Scientist: Our target is a response regulator receiver domain from Lunatimonas, the kind of bacterial signalling module that is switched by phosphorylation of an aspartate. The binder is a 64-residue, three-helix miniprotein.
Target sequence: MRGLEILLVEDNEGDIYLIQEAMEGLSVPVKLAIKKDGQQAMDYLLESVERDPKSLPDLILLDINLPKKNGHEVLQFIKQNDKLRHLPVIMLTTSSSPEDVLTAYQHYASSYVTKSSHEQDLSGVMALLEDFWVNLAKLPSRR
Starting binder, our first reference: PPRRTPLELFRAPGVPREQRGALLLLMAMIEIARAEGQERPAERLRRALERFRRQVEEELRRAQ

The predicted pose of the binder on its target:
Amino acid sequence: MRGLEILLVEDNEGDIYLIQEAMEGLSVPVKLAIKKDGQQAMDYLLESVERDPKSLPDLILLDINLPKKNGHEVLQFIKQNDKLRHLPVIMLTTSSSPEDVLTAYQHYASSYVTKSSHEQDLSGVMALLEDFWVNLAKLPSRR
Amino acid sequence: PPRRTPLELFRAPGVPREQRGALLLLMAMIEIARAEGQERPAERLRRALERFRRQVEEELRRAQ
């Protein structure tokens, strides 16, 4: 099974460690590329596009507070490039800007229906994620 | 008290590492599914994320 390739753009070593620890033990293999400032992240993405678009990450975790080019500048760079704008980006922010987070997930809590006796615990979630990733990895855009 | 977003819970002190990993992966898979045009899988994942978020938040409150 092809692993999930994530670009983490973060300069805080504590946050980097937290994310690395969160990825360990997951049943979905994760390959993490780390860039510690916005310029390095932009250079990495441009190099990936030119060398082999299949080497682009599946997901970008992007901190707002970065040296040189901040997270908003990196996001703008990504969205302005026709070859990069399709990449999913999660902005790593605290609750200091809750409107941005809520807007992205505004329908997130719209329904609460307990139809299944399946557990909502960690193991049930991991099984769902494994099943979804296997199906996603078979899509032609991921080959 | 206002509920925390999945990202706020991911960063919150006291959440077990395994639960942090699951929160992040759910958020990641939702965004990937959306980017691939997989709306039904994305909605299924969003519902799973909300159920898991509530469980994590409840457990965090009990530990205080």
What does the site look like?

Colleague: Mostly greasy, with charge around it. On the target, L129, F132 and W133 form one nonpolar patch, L18, I19 and A22 another, and L61 and L92 lie on strands. D15, E21, K115 and D121 add charge. The starting binder sets F10 and R11 of helix 1, much of helix 2 and parts of helix 3 against this surface. Every structure and binding effect we discuss is computed, and only experiments could confirm it.

Scientist: Step one swaps two helix 1 residues, F10H and R11L. If we introduced both, should we expect the binder to improve?

Colleague: No, expect a decline. In the reference, F10 sits against the target's L18, I19 and A22, and R11 forms a salt bridge with D15. With the swaps, the model no longer places the binder reliably, so no new contacts can be read. Leucine has no charge to offer D15, and histidine is more polar than phenylalanine, which probably hurts, though the two effects can't be separated. The reference stays.

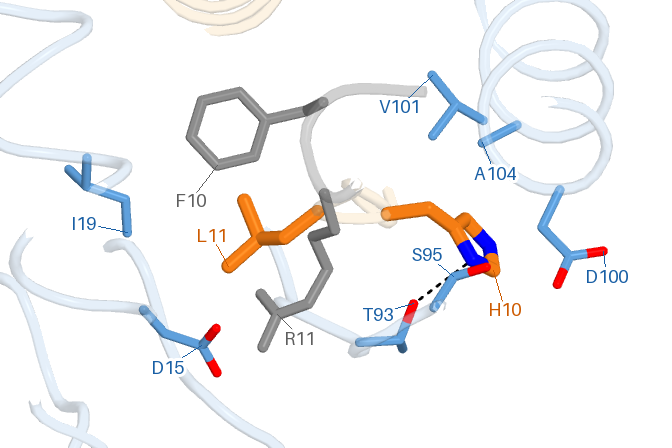
Close-up of F10H and R11L, old side chains gray and new ones orange, near the target's D15, I19 and V101 in blue. The close-ups each come from a single predicted structure, whose polar contacts are dashed; the discussion ignores those that don't recur across predictions.

Scientist: Step two pairs L7V in helix 1 with M29K in helix 2. Is this variant predicted to strengthen or weaken binding to the target?

Colleague: Predicted to weaken it. L7 touches L92, and M29 lies on L129, F132 and W133; the variant has no dependable pose to compare. A likely factor is lysine's charge, which suits that nonpolar patch poorly. L7V may contribute too. We keep the reference.

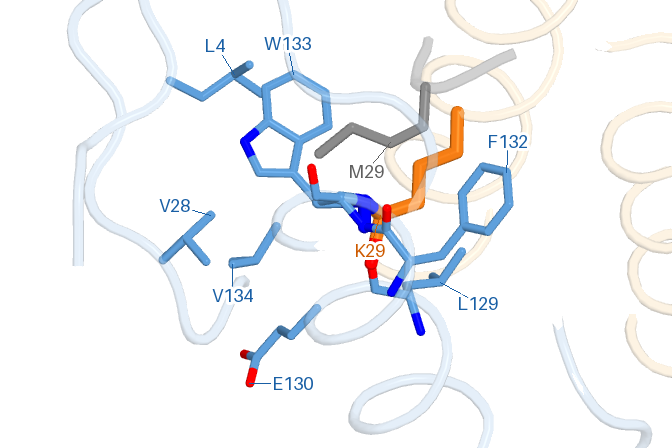
Close-up of M29K beside the target's L129, F132 and W133.

Scientist: Step three has three swaps: E8W in helix 1, G21F in helix 2 and L45V in helix 3. Would you expect them to help this binder engage the target?

Colleague: No, they should hinder engagement. Before the change, E8 has no lasting contact, G21 lightly meets A22 and L26, and L45 rests on L128 and F132. Afterwards the predicted placement is too uncertain to interpret. Two bulky aromatics arriving at once may crowd the interface, but the trio doesn't show which swap matters. The reference is unchanged.

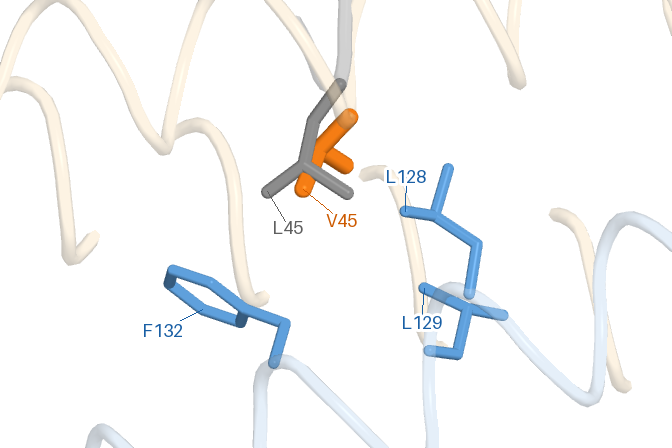
Close-up of L45V, the variant laid onto the earlier design's pose, near the target's L128, L129 and F132.

Scientist: Step four is a single swap, M29F. Classify its effect on binding to the target: increased, decreased or unchanged?

Colleague: Increased, by prediction. M29 already touches L129, F132 and W133; F29 keeps all three and adds L4. An aromatic ring is nonpolar and suits a pocket that itself holds aromatics, which plausibly explains the gain. As the only swap, it gets the credit. F29 joins the reference.

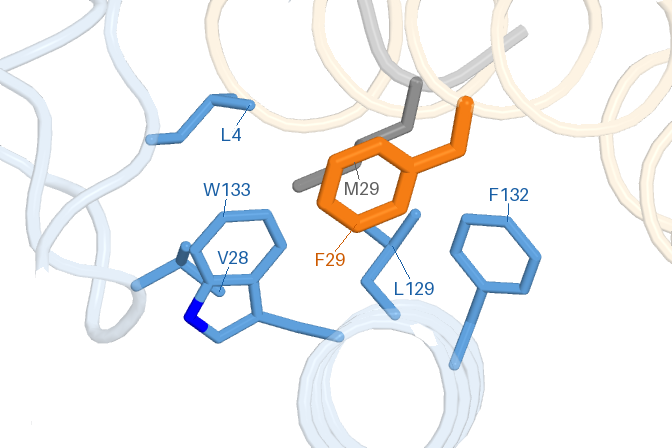
Close-up of M29F beside the target's L4, L129, F132 and W133.

Scientist: Step five, on the F29 reference, is Q55S in helix 3. If we introduced it, should we expect improvement?

Colleague: No, expect no meaningful change. Q55 touches H118 and D121 and hydrogen-bonds to D121. The shorter S55 is modelled with hydrogen bonds to both, while the binder's F52 now reaches D121. One small polar residue seems to stand in for another here. The reference keeps Q55.

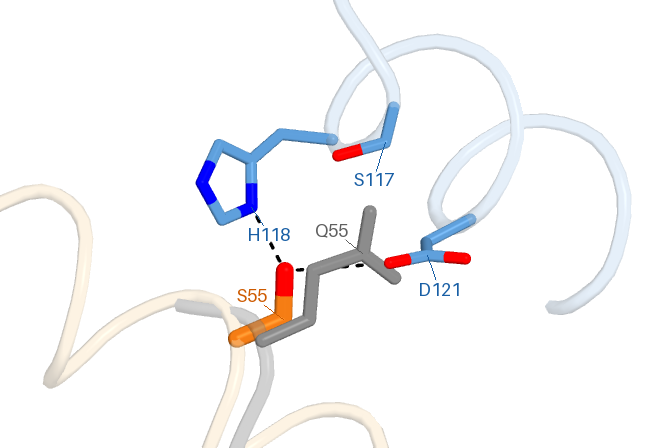
Close-up of Q55S near the target's S117, H118 and D121.

Scientist: Step six combines F10L in helix 1 with E18A and I32K in helix 2. Is the variant predicted to strengthen or weaken binding?

Colleague: Predicted to weaken it, by a wide margin. F10 covers L18, I19 and A22, E18 grazes L122, and I32 meets P88 and L136. None of these can be traced in the variant, whose pose is unreliable. Placing lysine's charge among nonpolar neighbours at 32 is a plausible cause, but the other swaps may share it. The reference holds.

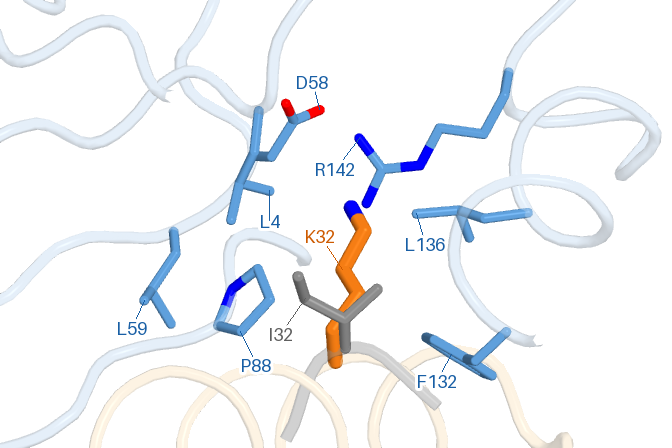
Close-up of I32K, the variant laid onto the earlier design's pose, near the target's P88, F132 and L136.

Scientist: Step seven makes two helix 2 swaps, A28G and E36Q. Would you expect them to help the binder engage the target?

Colleague: Yes, they should help. Oddly, the contacts thin out. A28 rests on L59, whereas G28 only brushes L59 and I90. E36 has a hydrogen bond to S141 and a salt bridge with R142, whereas Q36 lightly meets L136 and L139. So the visible contacts don't explain the predicted gain, and the pair leaves the credit open. G28 and Q36 enter the reference.

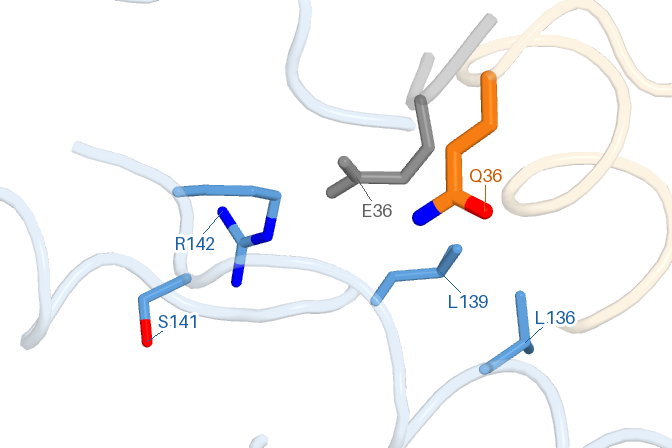
Close-up of E36Q near the target's L136, L139, S141 and R142.

Scientist: Step eight brings L24A and F29Y in helix 2, plus R62L in helix 3. Classify the effect on binding.

Colleague: Decreased, and sharply, in the predictions. L24 fills in against M23 and L61, F29 sits among L4, L129, F132 and W133, and R62 has no steady partner. The variant gives no trustworthy pose. Alanine offers less nonpolar surface than leucine, and tyrosine brings a polar hydroxyl to a greasy pocket; either could contribute. The reference remains.

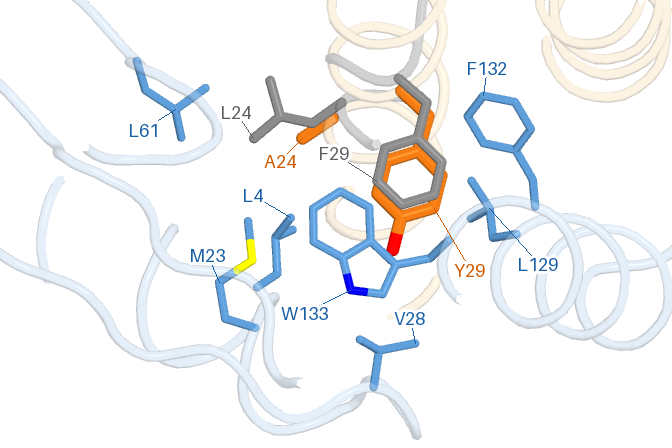
Close-up of L24A and F29Y near the target's M23, L61, L129 and W133.

Scientist: Step nine is L26K in helix 2 with L60A and R61L in helix 3. If we introduced these, should we expect improvement?

Colleague: No, expect a steep decline. L26 lies against V125 and L129, while L60 and R61 have no lasting target contact. No new contacts can be assigned with confidence. The charge that L26K brings to a nonpolar spot is the likeliest culprit, although the other two swaps aren't cleared. We stay with the reference.

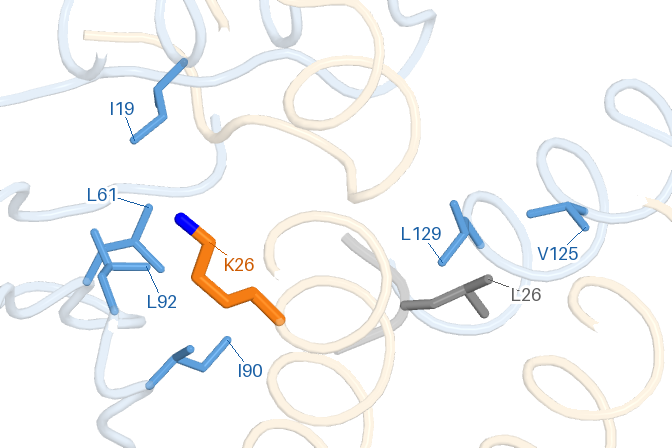
Close-up of L26K, the variant laid onto the earlier design's pose, near the target's V125 and L129.

Scientist: Step ten changes two helix 3 arginines, R46E and R51S. Is the variant predicted to strengthen or weaken binding?

Colleague: Predicted to strengthen it. R46 has no steady partner, but E46 comes lightly near H107 and Y108. R51 touches E119, while S51 just reaches Q120. Elsewhere, L25 gains M23 and R11 loses T94. These modest shifts don't account for the gain, nor do they say which swap earns it. E46 and S51 go into the reference.

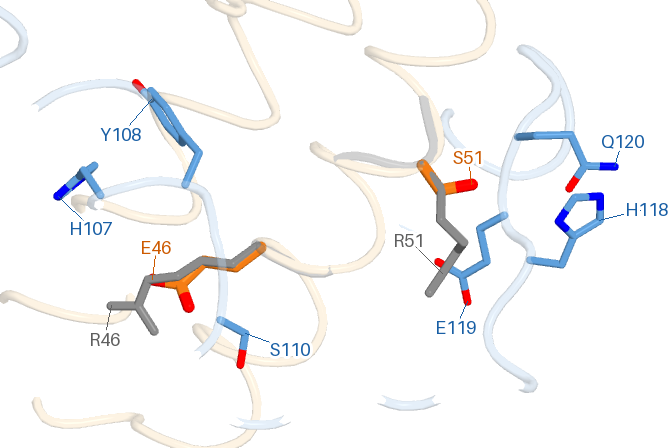
Close-up of R46E and R51S, the old binder laid onto the new pose, near the target's H107, Y108, E119 and Q120.

Scientist: Step eleven swaps R3P in the leading loop, E8Q in helix 1 and F52L in helix 3. Would you expect this to help engagement?

Colleague: Yes, it should help, and by a large step. P3 keeps R3's contact with Y105, and Q8 lightly meets V101 and A104 where E8 had grazed S96. Nearby, P2 reaches L102 and T5 reaches Y105; Q19 also gains L122. Helix 3 gives some ground: L52 touches L122 and V125 only lightly and drops D121, and R44 leaves L128. The fuller contact at the leading end may be the reason, but the three swaps can't be told apart. All three are carried forward.

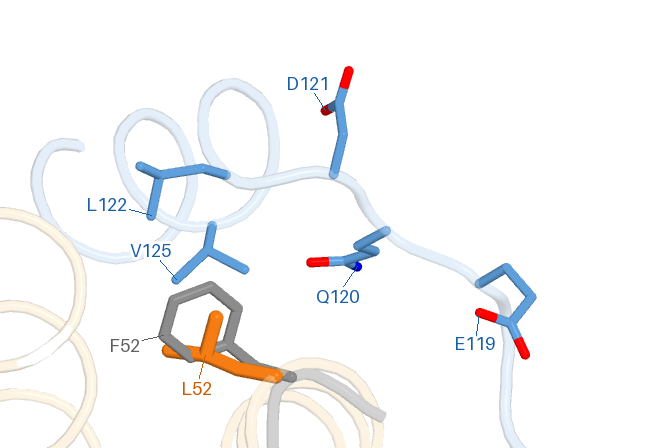
Close-up of F52L near the target's D121, L122 and V125.

Scientist: Step twelve tests Q8E in helix 1 and P41D in helix 3 on that reference. Classify the effect on binding.

Colleague: Decreased, by prediction. E8 loses Q8's light contacts with V101 and A104, while D41 still meets F132 as P41 did. P2 lets go of L102, T5 of A104 and E46 of Y112. R17, R20 and R44 pick up G25, A22 and L128, apparently without making up the difference. A charge facing nonpolar V101 and A104 may be unwelcome, but P41D could matter too. The reference stands.

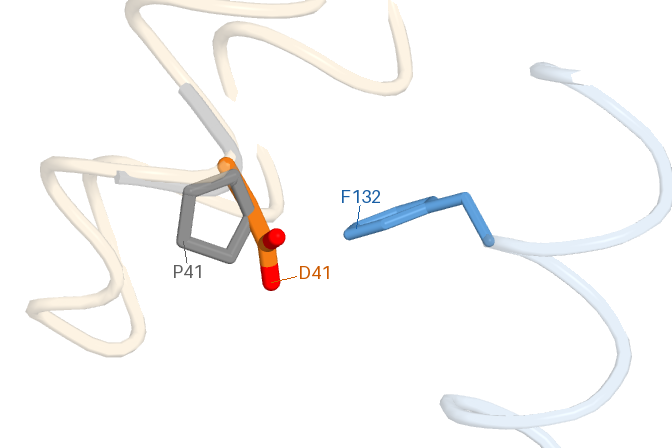
Close-up of P41D beside the target's F132.

Scientist: Step thirteen puts methionine back with F29M and arginine back with S51R. If we introduced both, should we expect improvement?

Colleague: No, expect a large decline. F29 covers L4, L129, F132 and W133, and S51's side chain hydrogen-bonds to the backbone of Q120. The variant's pose is too uncertain to show what replaces them. Losing the aromatic ring fits the earlier gain from M29F, but S51R may add to the damage. No change to the reference.

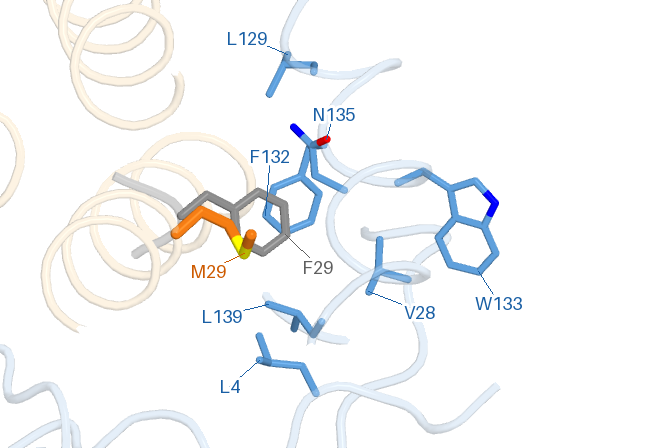
Close-up of F29M near the target's L4, L129, F132 and W133.

Scientist: Step fourteen pairs F29M with E46R instead. Is it predicted to strengthen or weaken binding?

Colleague: Predicted to weaken it. This time the contacts are readable. M29 keeps L129, F132 and W133 but loses L4. E46 touches Y112 and forms a salt bridge with K115; R46 only skims H107 and S111. P2 also loses L102, and Q19 loses L122. Arginine and lysine are both positive, so that salt bridge can't form, a probable part of the cost alongside F29M. The reference is kept.

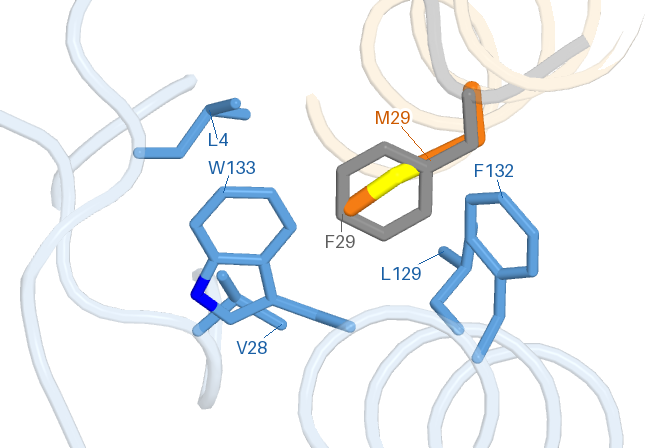
Close-up of F29M near the target's L4, L129, F132 and W133.

Scientist: Step fifteen is P3F in the leading loop with R17W and G21F in helix 2. Would you expect these to help engagement?

Colleague: No, they should hinder it badly. P3 rests on Y105, R17 skirts E21, A22, E24 and G25, and G21 lightly meets A22, M23 and L26. The model finds no dependable arrangement for the variant. Three large aromatics may simply be too bulky, and tryptophan also gives up arginine's positive charge near E21 and E24. The set doesn't single out one cause. The reference is unchanged.

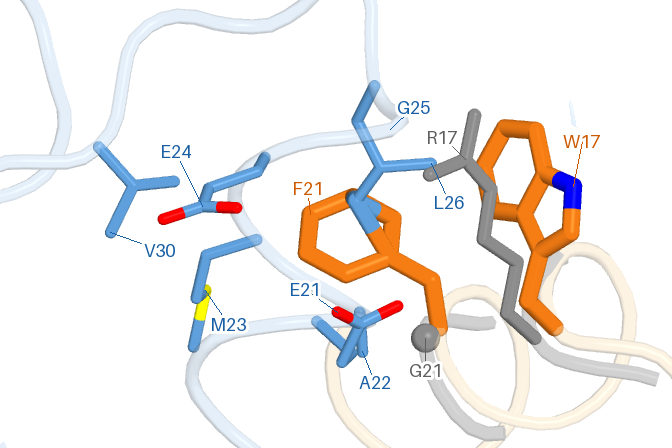
Close-up of R17W and G21F near the target's E21, A22, M23 and L26.

Scientist: Step sixteen makes three helix 2 swaps: R20F, L24V and Q36V. Classify the effect on binding.

Colleague: Decreased, again by a wide margin in the predictions. R20 touches L18, but F20 only grazes I19. V24 keeps M23 and L61 yet loses I19, and V36 trades light contact with L136 and L139 for R142. The whole pose shifts: P6 gains L75 and M91, and L7's backbone hydrogen-bonds to M91's, while P2, P3 and T5 lose L102, Y105 and A104. Valine's smaller side chain may weaken the hold at 24, but the shift blurs any single cause. The reference stays.

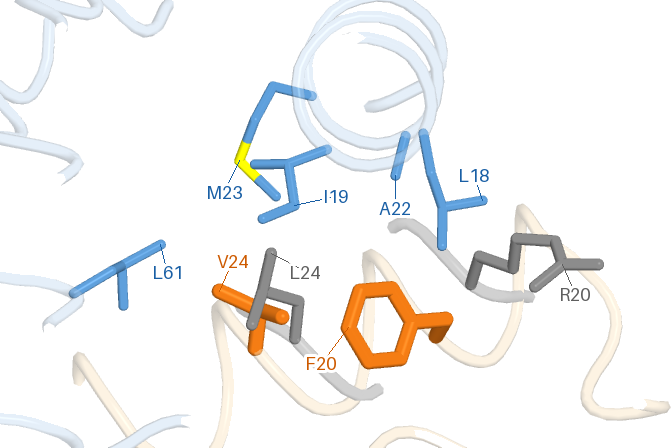
Close-up of R20F and L24V near the target's L18, I19, M23 and L61.

Scientist: Which design leads overall, and what does it teach about this target?

Colleague: The step eleven design leads, and it is predicted to bind far better than the start.
Best design: PPPRTPLQLFRAPGVPREQRGALLLLMGFIEIARAQGQERPAERLERALESLRRQVEEELRRAQ

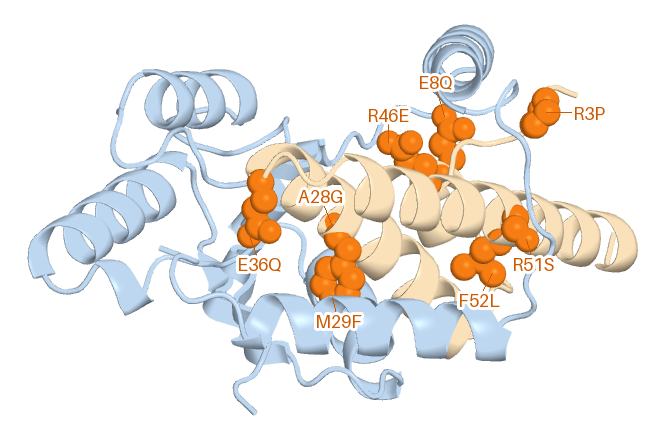
The whole final complex, target pale blue and binder pale orange, with the side chains that differ from the start as orange spheres.

Scientist: So what does this target want from a binder?

Colleague: The predictions favor a nonpolar core along helix 2. Position 29 is the clearest case: phenylalanine beats methionine on its own, and the sets carrying lysine or tyrosine there fall. Leucine at 24 and 26 and isoleucine at 32 also look worth keeping, as does F10 in helix 1, though every swap at those four came in a group.

Around that core, charge should match its partner: R11 faces D15, and E46 faces K115. At 51, serine looks preferable to arginine, while 55 accepts glutamine or serine. P3, Q8 and L52 arrived together in the largest gain, so they are best kept as a set.

What to avoid is lysine against the greasy patches and, more tentatively, bulky aromatics at 3, 17 and 21. A lost salt bridge isn't always costly, either: E36Q gave one up in a pair that still gained.